# A minibinder against phosphoglycerate kinase from Comamonadaceae

The binder covers a surface of Comamonadaceae phosphoglycerate kinase built mostly from helices and loops, where aromatic and aliphatic side chains sit among charged and polar ones. Every structure and binding outcome here comes from computation rather than measurement.

Target sequence: MRLWLVRHARPVAVEVQALCYGRLEIEVDPAQTSELALTLAHQLPLGVHLRVSPRQRCEKLAQQLCKARPDLIGHIDPDLAEMDFGSWEGRTWDSLGAAALDAWVKDFGEHRPGGGESVNEVMRRVARALHHTQAASPADGQAVWVTHAGVIRATHLLSQGIQNLRDARDWPSDSIAHGQVECLDLVQPSPGPKPVRAS

Starting binder, 76 residues: MSERKFSVEEILEFLEDEGITLEEAFRIVLMHMFGNSASEERLRRLGSKLAERYGSARITVEEFVRDLLDFLEEEE

In silico complex, binder last:
């Protein structure tokens, strides 16, 4: 299966760039969103399975894509949402303090920054989204995720067979630009027994 | 480990000269890893300066982040 990974457009407001946000709704550049939707409309094959993060910044992109491609139906998938940062949402990263950051690094996979989600909780729900996407797609088919950087990074790890992690050094650090489109060629799991759940 | 590394002394000297505390370096890395675009540009500039300072080939943001994480984790 080929999976298209799409990161939503850049934030409109400059001050938003310094904020911690995942679950918080933010406004993104409508011109970049429109350009991205048209680019995807031209690039995507017929019959592609489209899944969309429930954040408005992702839904708005998918709505424009589906308007340009009436053959596509956007399936809202909560497992494609960005990491929930709990009480950190809407705060500047600079306001979080050394103790909070240190606590996260010392238990990177399982600590919940702001009391939201842990990295490994994100890994597990992205693994579910991947399984659902593969089940909904033909073996030689293609799928599109309109989503966020954290989900894209988790998907890279899952494609390498990594189901969870303990160390911040294992989290991908590749640049993922706003509006970036990337394709991964995924090995289809063997037909038969249920997949082994990540622990 | 598949990527080029700087020594602990090189990273410490560089951060001191840039006026960046260990806490600030760690914050910038975490910001980048969780999607903050402003930190990515800062990391790109810092990585270029680090590579130039020690006569190294241009370093990618990814390589620089890994070097910083290795250093920061070892200093704990």
């Amino acid at each position: 299966m080929r999976l298209w990974l799409v990161r939503h457009a850049r934030p409109v407001a400059v001050e938003v760039q310094a904020l911690c946000y995942g679950r918080l709704e933010i406004e993104v550049d409508p011109a970049q969103t429109s350009e991205l939707a048209l680019t995807l409309a031209h690039q995507l094959p017929l019959g592609v399975h489209l899944r969309v993060s429930p954040r408005q910044r992702c839904e708005k992109l998918a709505q424009q894509l589906c308007k340009a491609r009436p053959d596509l139906i956007g399936h809202i998938d909560p497992d494609l949402a960005e990491m929930d940062f709990g009480s950190w949402e809407g705060r500047t990263w600079d306001s979080l303090g050394a103790a909070a950051l240190d606590a996260w690094v010392k238990d990177f996979g399982e600590h919940r920054p702001g009391g939201g989600e842990s990295v490994n909780e994100v890994m597990r729900r992205v693994a579910r989204a991947l399984h659902h996407t593969q089940a909904a797609s033909p073996a030689d088919g293609q799928a599109v995720w309109v989503t966020h950087a954290g989900v894209i990074r988790a998907t890279h790890l899952l494609s390498q067979g990594i189901q969870n992690l303990r160390d911040a050094r294992d989290w991908p650090s590749d640049s993922i630009a706003h509006g970036q489109v990337e394709c991964l060629d995924l090995v289809q799991p063997s037909p038969g027994p249920k997949p082994v759940r990540a622990s | 480990m598949s990527e080029r590394k700087f020594s602990v002394e090189e990273i410490l000297e560089f951060l001191e000269d840039e006026g960046i505390t260990l806490e600030e370096a760690f914050r910038i890395v975490l910001m980048h890893m969780f999607g903050n675009s402003a930190s990515e540009e800062r990391l790109r500039r810092l990585g270029s300066k680090l590579a130039e300072r020690y006569g190294s080939a241009r370093i990618t943001v990814e390589e620089f982040v890994r070097d910083l994480l290795d250093f920061l984790e070892e200093e704990e």

The binder's second helix lies along target Trp93, Leu101, Trp104 and Val105, while its third and fourth helices meet the target loop around Ser173. Each step makes substitutions in the baseline, the best design so far, and is judged against it.

## Step 1

We score Glu40Tyr with Val61Leu, and the predicted verdict is strongly detrimental. In the baseline, binder Glu40 hydrogen-bonds to target Ser175, which Val61 only grazes. Tyrosine replaces the carboxylate with a bulky ring, which may break that bond, but the variant has no reliable placement to inspect. The starting design remains the baseline.

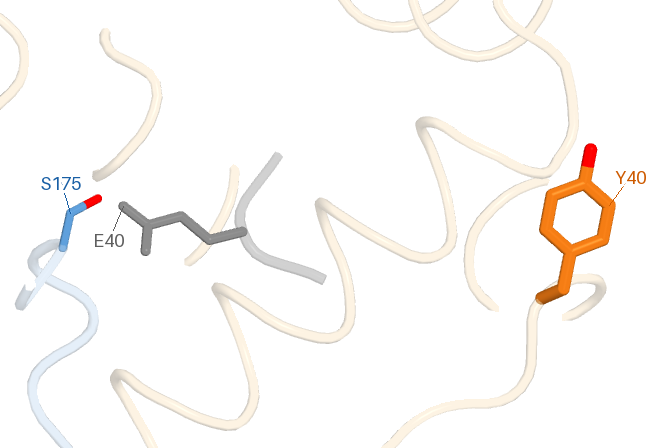
Glu40Tyr, overlaid on the baseline pose, with old side chain gray, new orange and target Ser175 blue. These views use one predicted model apiece and draw its polar contacts as dashes; a bond that most other predictions lack is treated as absent in the text.

## Step 2

According to the model, Met31Phe with Glu40Arg likely diminishes binding greatly. Binder Met31 rests against target Trp93, where a rigid ring may fit less easily, and arginine reverses the charge facing target Ser175. With no dependable pose, either could be responsible.

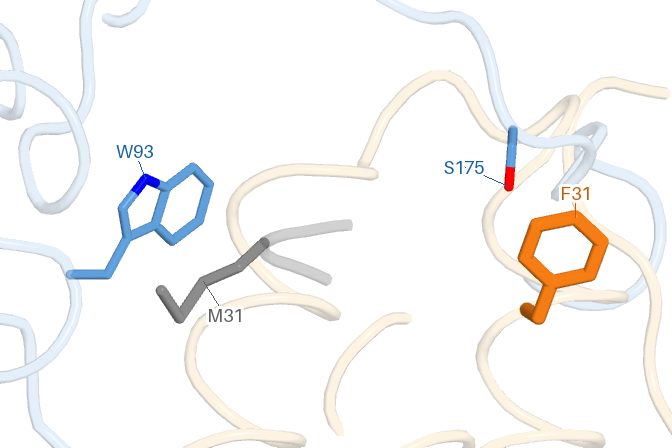
Met31Phe, overlaid on the baseline pose, with target Trp93 and Ser175.

## Step 3

Evaluated together, Phe34Val, Val61Pro and Glu62Thr badly hurt predicted binding. Binder Phe34 sits in a hydrophobic pocket of target Met83, Phe85, Trp93, Trp104, Phe108, Val119 and Trp171, which valine probably underfills. Proline could also distort the fourth helix, while threonine removes a charge near target Asp174. The variant does not dock convincingly.

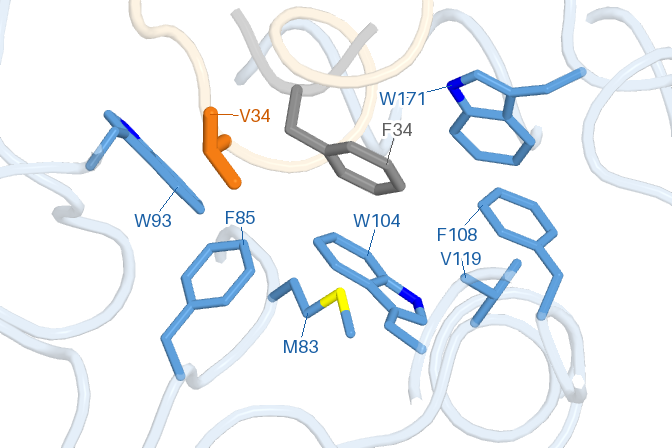
Phe34Val with surrounding target residues, including Phe85, Trp104 and Trp171.

## Step 4

With Phe26Leu, Met31Trp and Asp70Glu, the binder is predicted to end up binding far worse. The original side chains meet target Val105, Trp93 and Arg169, respectively, the last through a salt bridge. Tryptophan adds the most bulk and might crowd the interface, but the pose is too uncertain to assign blame.

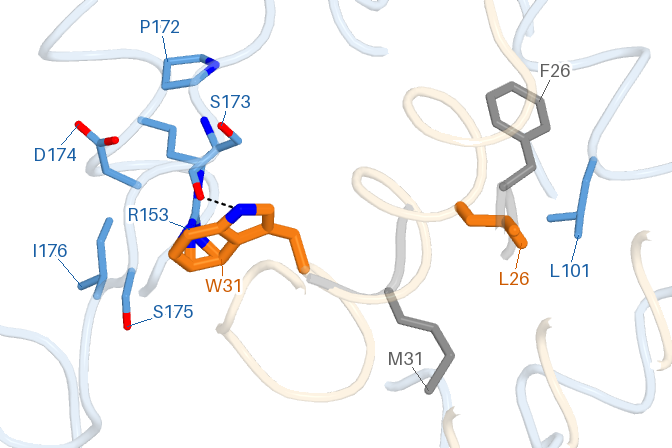
Met31Trp and Phe26Leu with target residues including Leu101, Arg153 and Ser173.

## Step 5

For Met33Phe with Asn36Ser, the computed verdict is severely detrimental. Binder Met33 lies against target Trp171, and its backbone hydrogen-bonds to that residue and Arg153. Binder Asn36 bonds to the backbone of target Gln17, which serine may be too short to reach. No trustworthy complex emerges to test that idea.

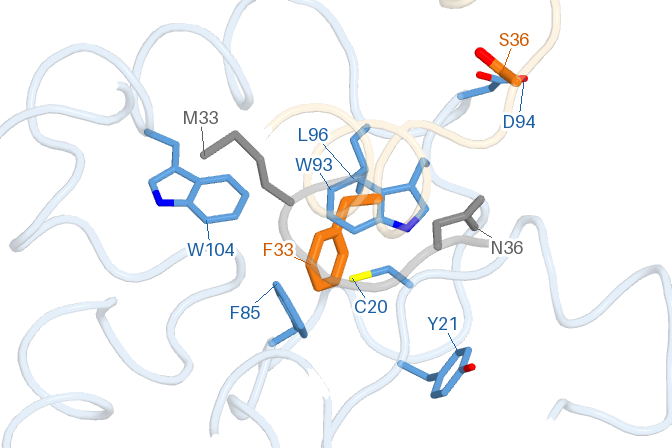
Met33Phe and Asn36Ser, overlaid on the baseline pose, with target residues including Tyr21, Phe85 and Trp93.

## Step 6

The model suggests that His32Tyr, Phe34Lys and Glu62Arg together weaken binding sharply. Binder His32 normally hydrogen-bonds to the backbone of target Ser173. Arginine at 62 could complement target Asp174, but lysine at 34 would bring charge into the hydrophobic pocket, a plausible reason the variant finds no settled position.

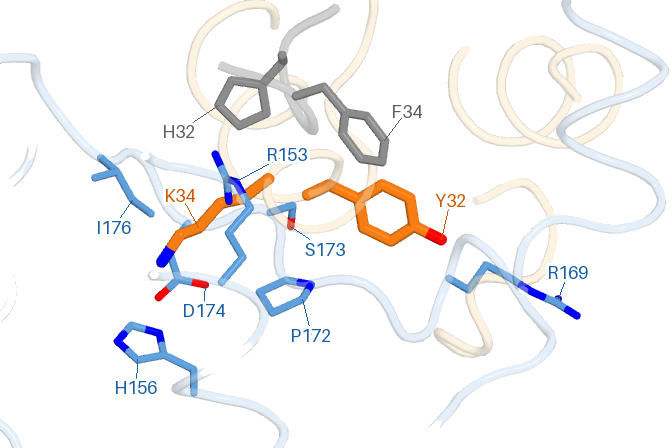
Phe34Lys and His32Tyr, overlaid on the baseline pose, with target residues including Arg153, Ser173 and Asp174.

## Step 7

Phe34Arg with Glu62Lys, when evaluated, greatly hurts modelled binding. The pose is again unreliable, and the trade is similar: a possible charge pair with target Asp174 in exchange for the pocket's aromatic occupant. Every replacement of binder Phe34 so far has fared badly, though always alongside a change at 62.

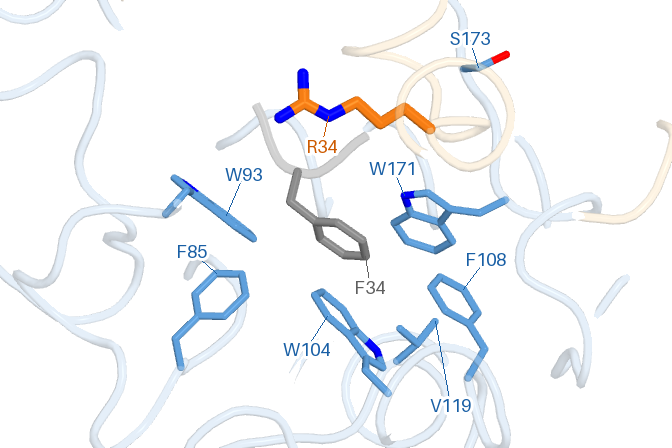
Phe34Arg, overlaid on the baseline pose, with target residues including Phe85, Trp104 and Trp171.

## Step 8

As for His32Arg with Glu62Gln, the binder is expected to bind much worse, and cannot be placed with confidence. Glutamine should ease repulsion from target Asp174, yet any benefit is hidden. Perhaps the long arginine cannot reproduce the histidine's snug hydrogen bond to target Ser173.

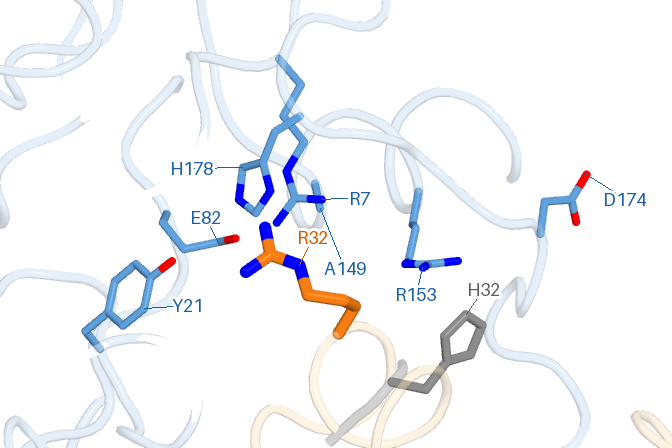
His32Arg, overlaid on the baseline pose, with target residues including Arg153, Asp174 and His178.

## Step 9

Scoring Glu23Lys, Asn36Arg and Arg66Met returns a detrimental prediction. Binder Glu23 and Asn36 hydrogen-bond to the target backbone at Ala98 and Gln17, while Arg66 only brushes target Ser173. Long basic side chains may not preserve those bonds, although the docking is too doubtful to show it.

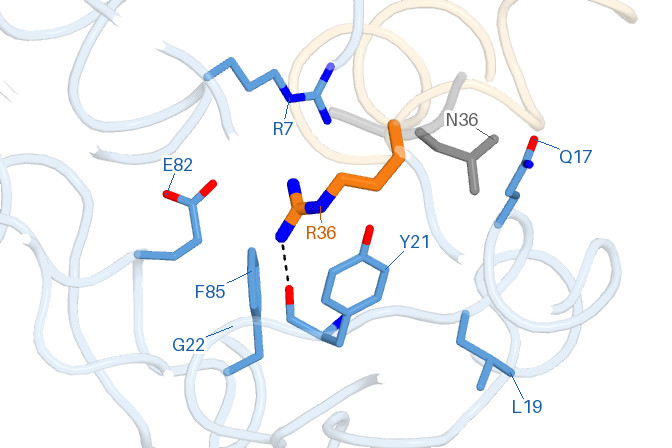
Asn36Arg with target residues including Arg7, Gln17 and Tyr21.

## Step 10

From what the model says, Glu23Val with Glu40Tyr likely costs a great deal of binding, and no clear pose results. Both substitutions remove binder carboxylates that hydrogen-bond to the target, at Ala98 and Ser175. Glu40Tyr also featured in step 1, which makes it a suspect without isolating it.

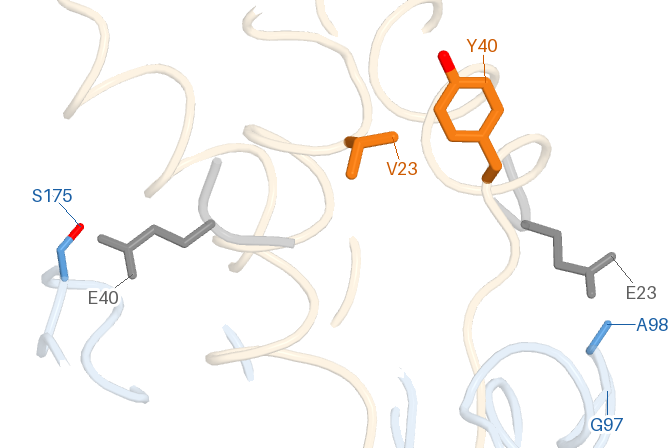
Glu23Val and Glu40Tyr, overlaid on the baseline pose, with target Gly97, Ala98 and Ser175.

## Step 11

Glu23Phe, Glu40His and Val65Glu, evaluated as a set, heavily impair predicted binding. The same two carboxylates go, and binder Val65, which leans on target Ser173, becomes acidic. That charge may be unwelcome so close to target Asp174, but there is no credible pose to check. The baseline is still the starting design.

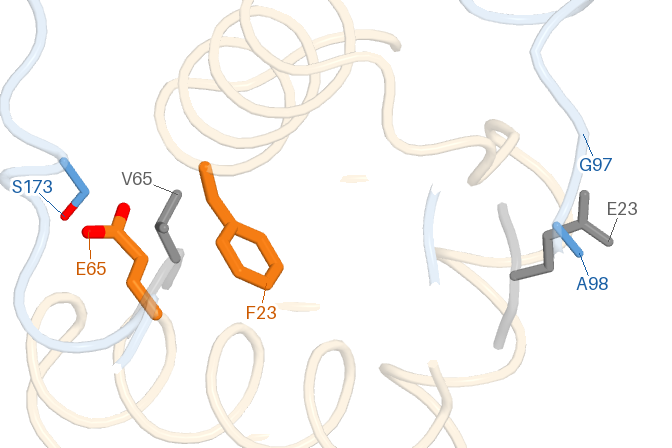
Glu23Phe and Val65Glu, overlaid on the baseline pose, with target Gly97, Ala98 and Ser173.

## Step 12

With Phe26Leu, Arg27Lys and Ser37Glu, the binder ends up binding far better in the prediction. Where binder Phe26 met only target Val105, leucine also contacts Leu101 and Asp102. Binder Lys27 keeps the arginine's contact with target Leu101, reaches Trp93 and forms a salt bridge with Asp94. Binder Ser37 merely skimmed target Gln17 and His178, whereas the longer glutamate hydrogen-bonds to His178.

Nearby, target Phe108 trades contact with binder Phe34 for Leu30 and Met33. The new polar pairs plausibly secure both ends of the hydrophobic patch, but no substitution earns the credit alone, and Phe26Leu was also part of step 4's loss. All three enter the baseline.

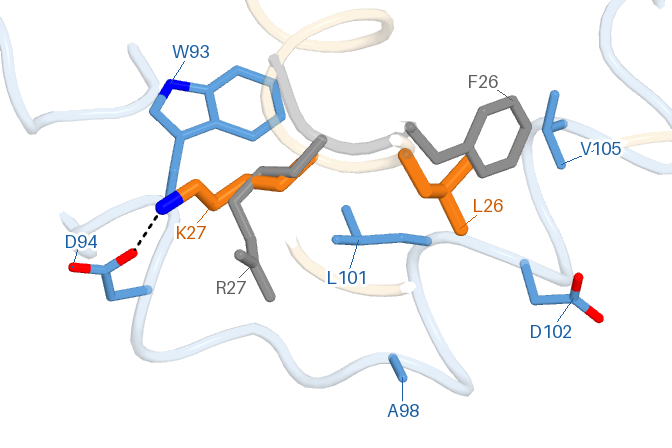
Arg27Lys and Phe26Leu with target residues including Asp94, Leu101 and Val105.

## Step 13

Leu26Ala with Glu62Ala is scored as strongly detrimental to predicted binding. Alanine at 26 loses target Asp102 and scarcely reaches Leu101 and Val105. Alanine at 62 keeps target Ser173 but gives up Asp174, shedding both repulsion and packing. Lost side-chain bulk probably outweighs the electrostatic relief, and neither substitution is kept.

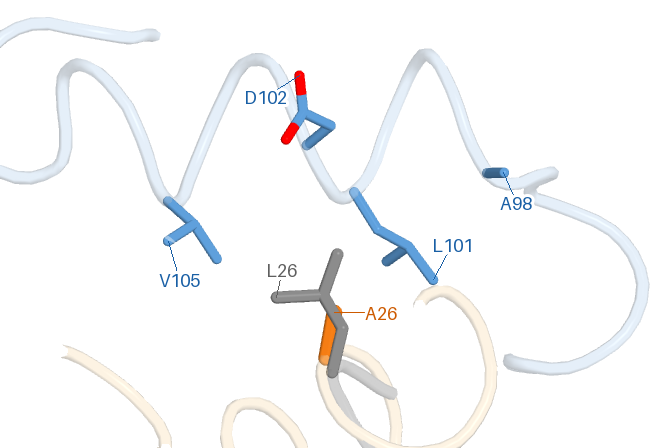
Leu26Ala with target Ala98, Leu101, Asp102 and Val105.

## Step 14

The model indicates that Met33Phe with Glu73Leu likely enhances binding. Binder Phe33 retains the methionine's backbone hydrogen bonds and its packing against target Phe108 and Trp171, and adds Ala168 and Ser173. Binder Leu73 gives up a salt bridge with target Arg169, but escapes the like charge of Asp167 and nestles against Val105, Lys106 and Arg169.

Broader nonpolar contact seems to pay, even though binder Phe34 loses target Glu82 and Val119. Met33Phe was part of step 5's loss, so its companion substitution or the surrounding sequence apparently matters. Both substitutions join the baseline.

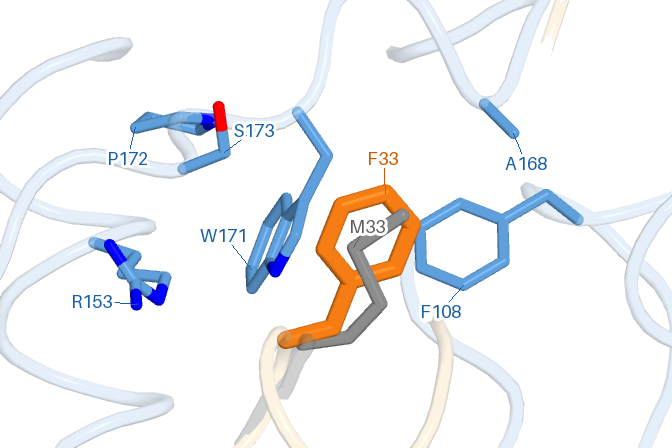
Met33Phe with target residues including Phe108, Ala168 and Trp171.

## Step 15

On evaluation, Ala38Leu with Val65Ile hurts predicted binding. Binder Ala38 lightly touched target Gln17, while leucine makes no consistent contact, and isoleucine meets target Ser173 just as valine did. Binder Phe33 loses target Ala168 and its backbone bond to Trp171, though Leu30, Phe34 and Asn36 gain contacts. The added bulk may shift the binder, but the contacts do not settle the cause. Neither substitution is kept.

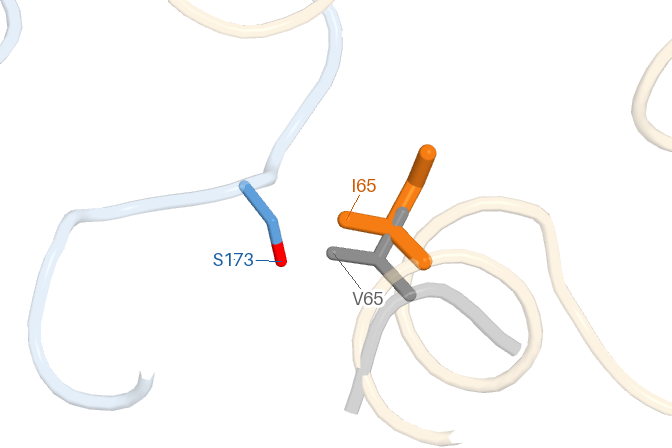
Val65Ile with target Ser173.

## The final design

The best design is that of step 14, carrying Phe26Leu, Arg27Lys, Met33Phe, Ser37Glu and Glu73Leu. It has a confidently modelled interface and is predicted to bind far better than the start.

Final sequence: MSERKFSVEEILEFLEDEGITLEEALKIVLMHFFGNEASEERLRRLGSKLAERYGSARITVEEFVRDLLDFLLEEE

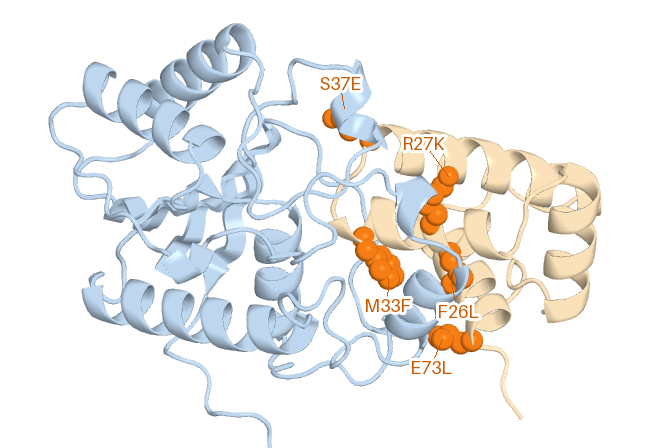
The final complex, target pale blue and binder pale orange, with side chains that differ from the start as orange spheres.

## What this target wants

The predictions favor a hydrophobic second helix. Binder Phe34 occupies the pocket of target Met83, Phe85, Trp104 and Trp171, with Phe33 beside it and Met31 against target Trp93. Binder leucines at 26, 30 and 73 cover the target stretch from Leu101 to Phe108.

Around that core, the favored design pairs binder Lys27 with target Asp94, Glu37 with His178, Asp70 with Arg169 and Glu40 with Ser175. Binder His32 and Asn36 hydrogen-bond to the target backbone.

The predictions argue against small or charged residues at binder position 34, alanine at 26, larger rings at 31 and replacing the polar anchors at 32, 36 and 40. Binder Glu62 looks awkward beside target Asp174, yet no variant replacing it improves. Since every step combines substitutions, these preferences remain inferences.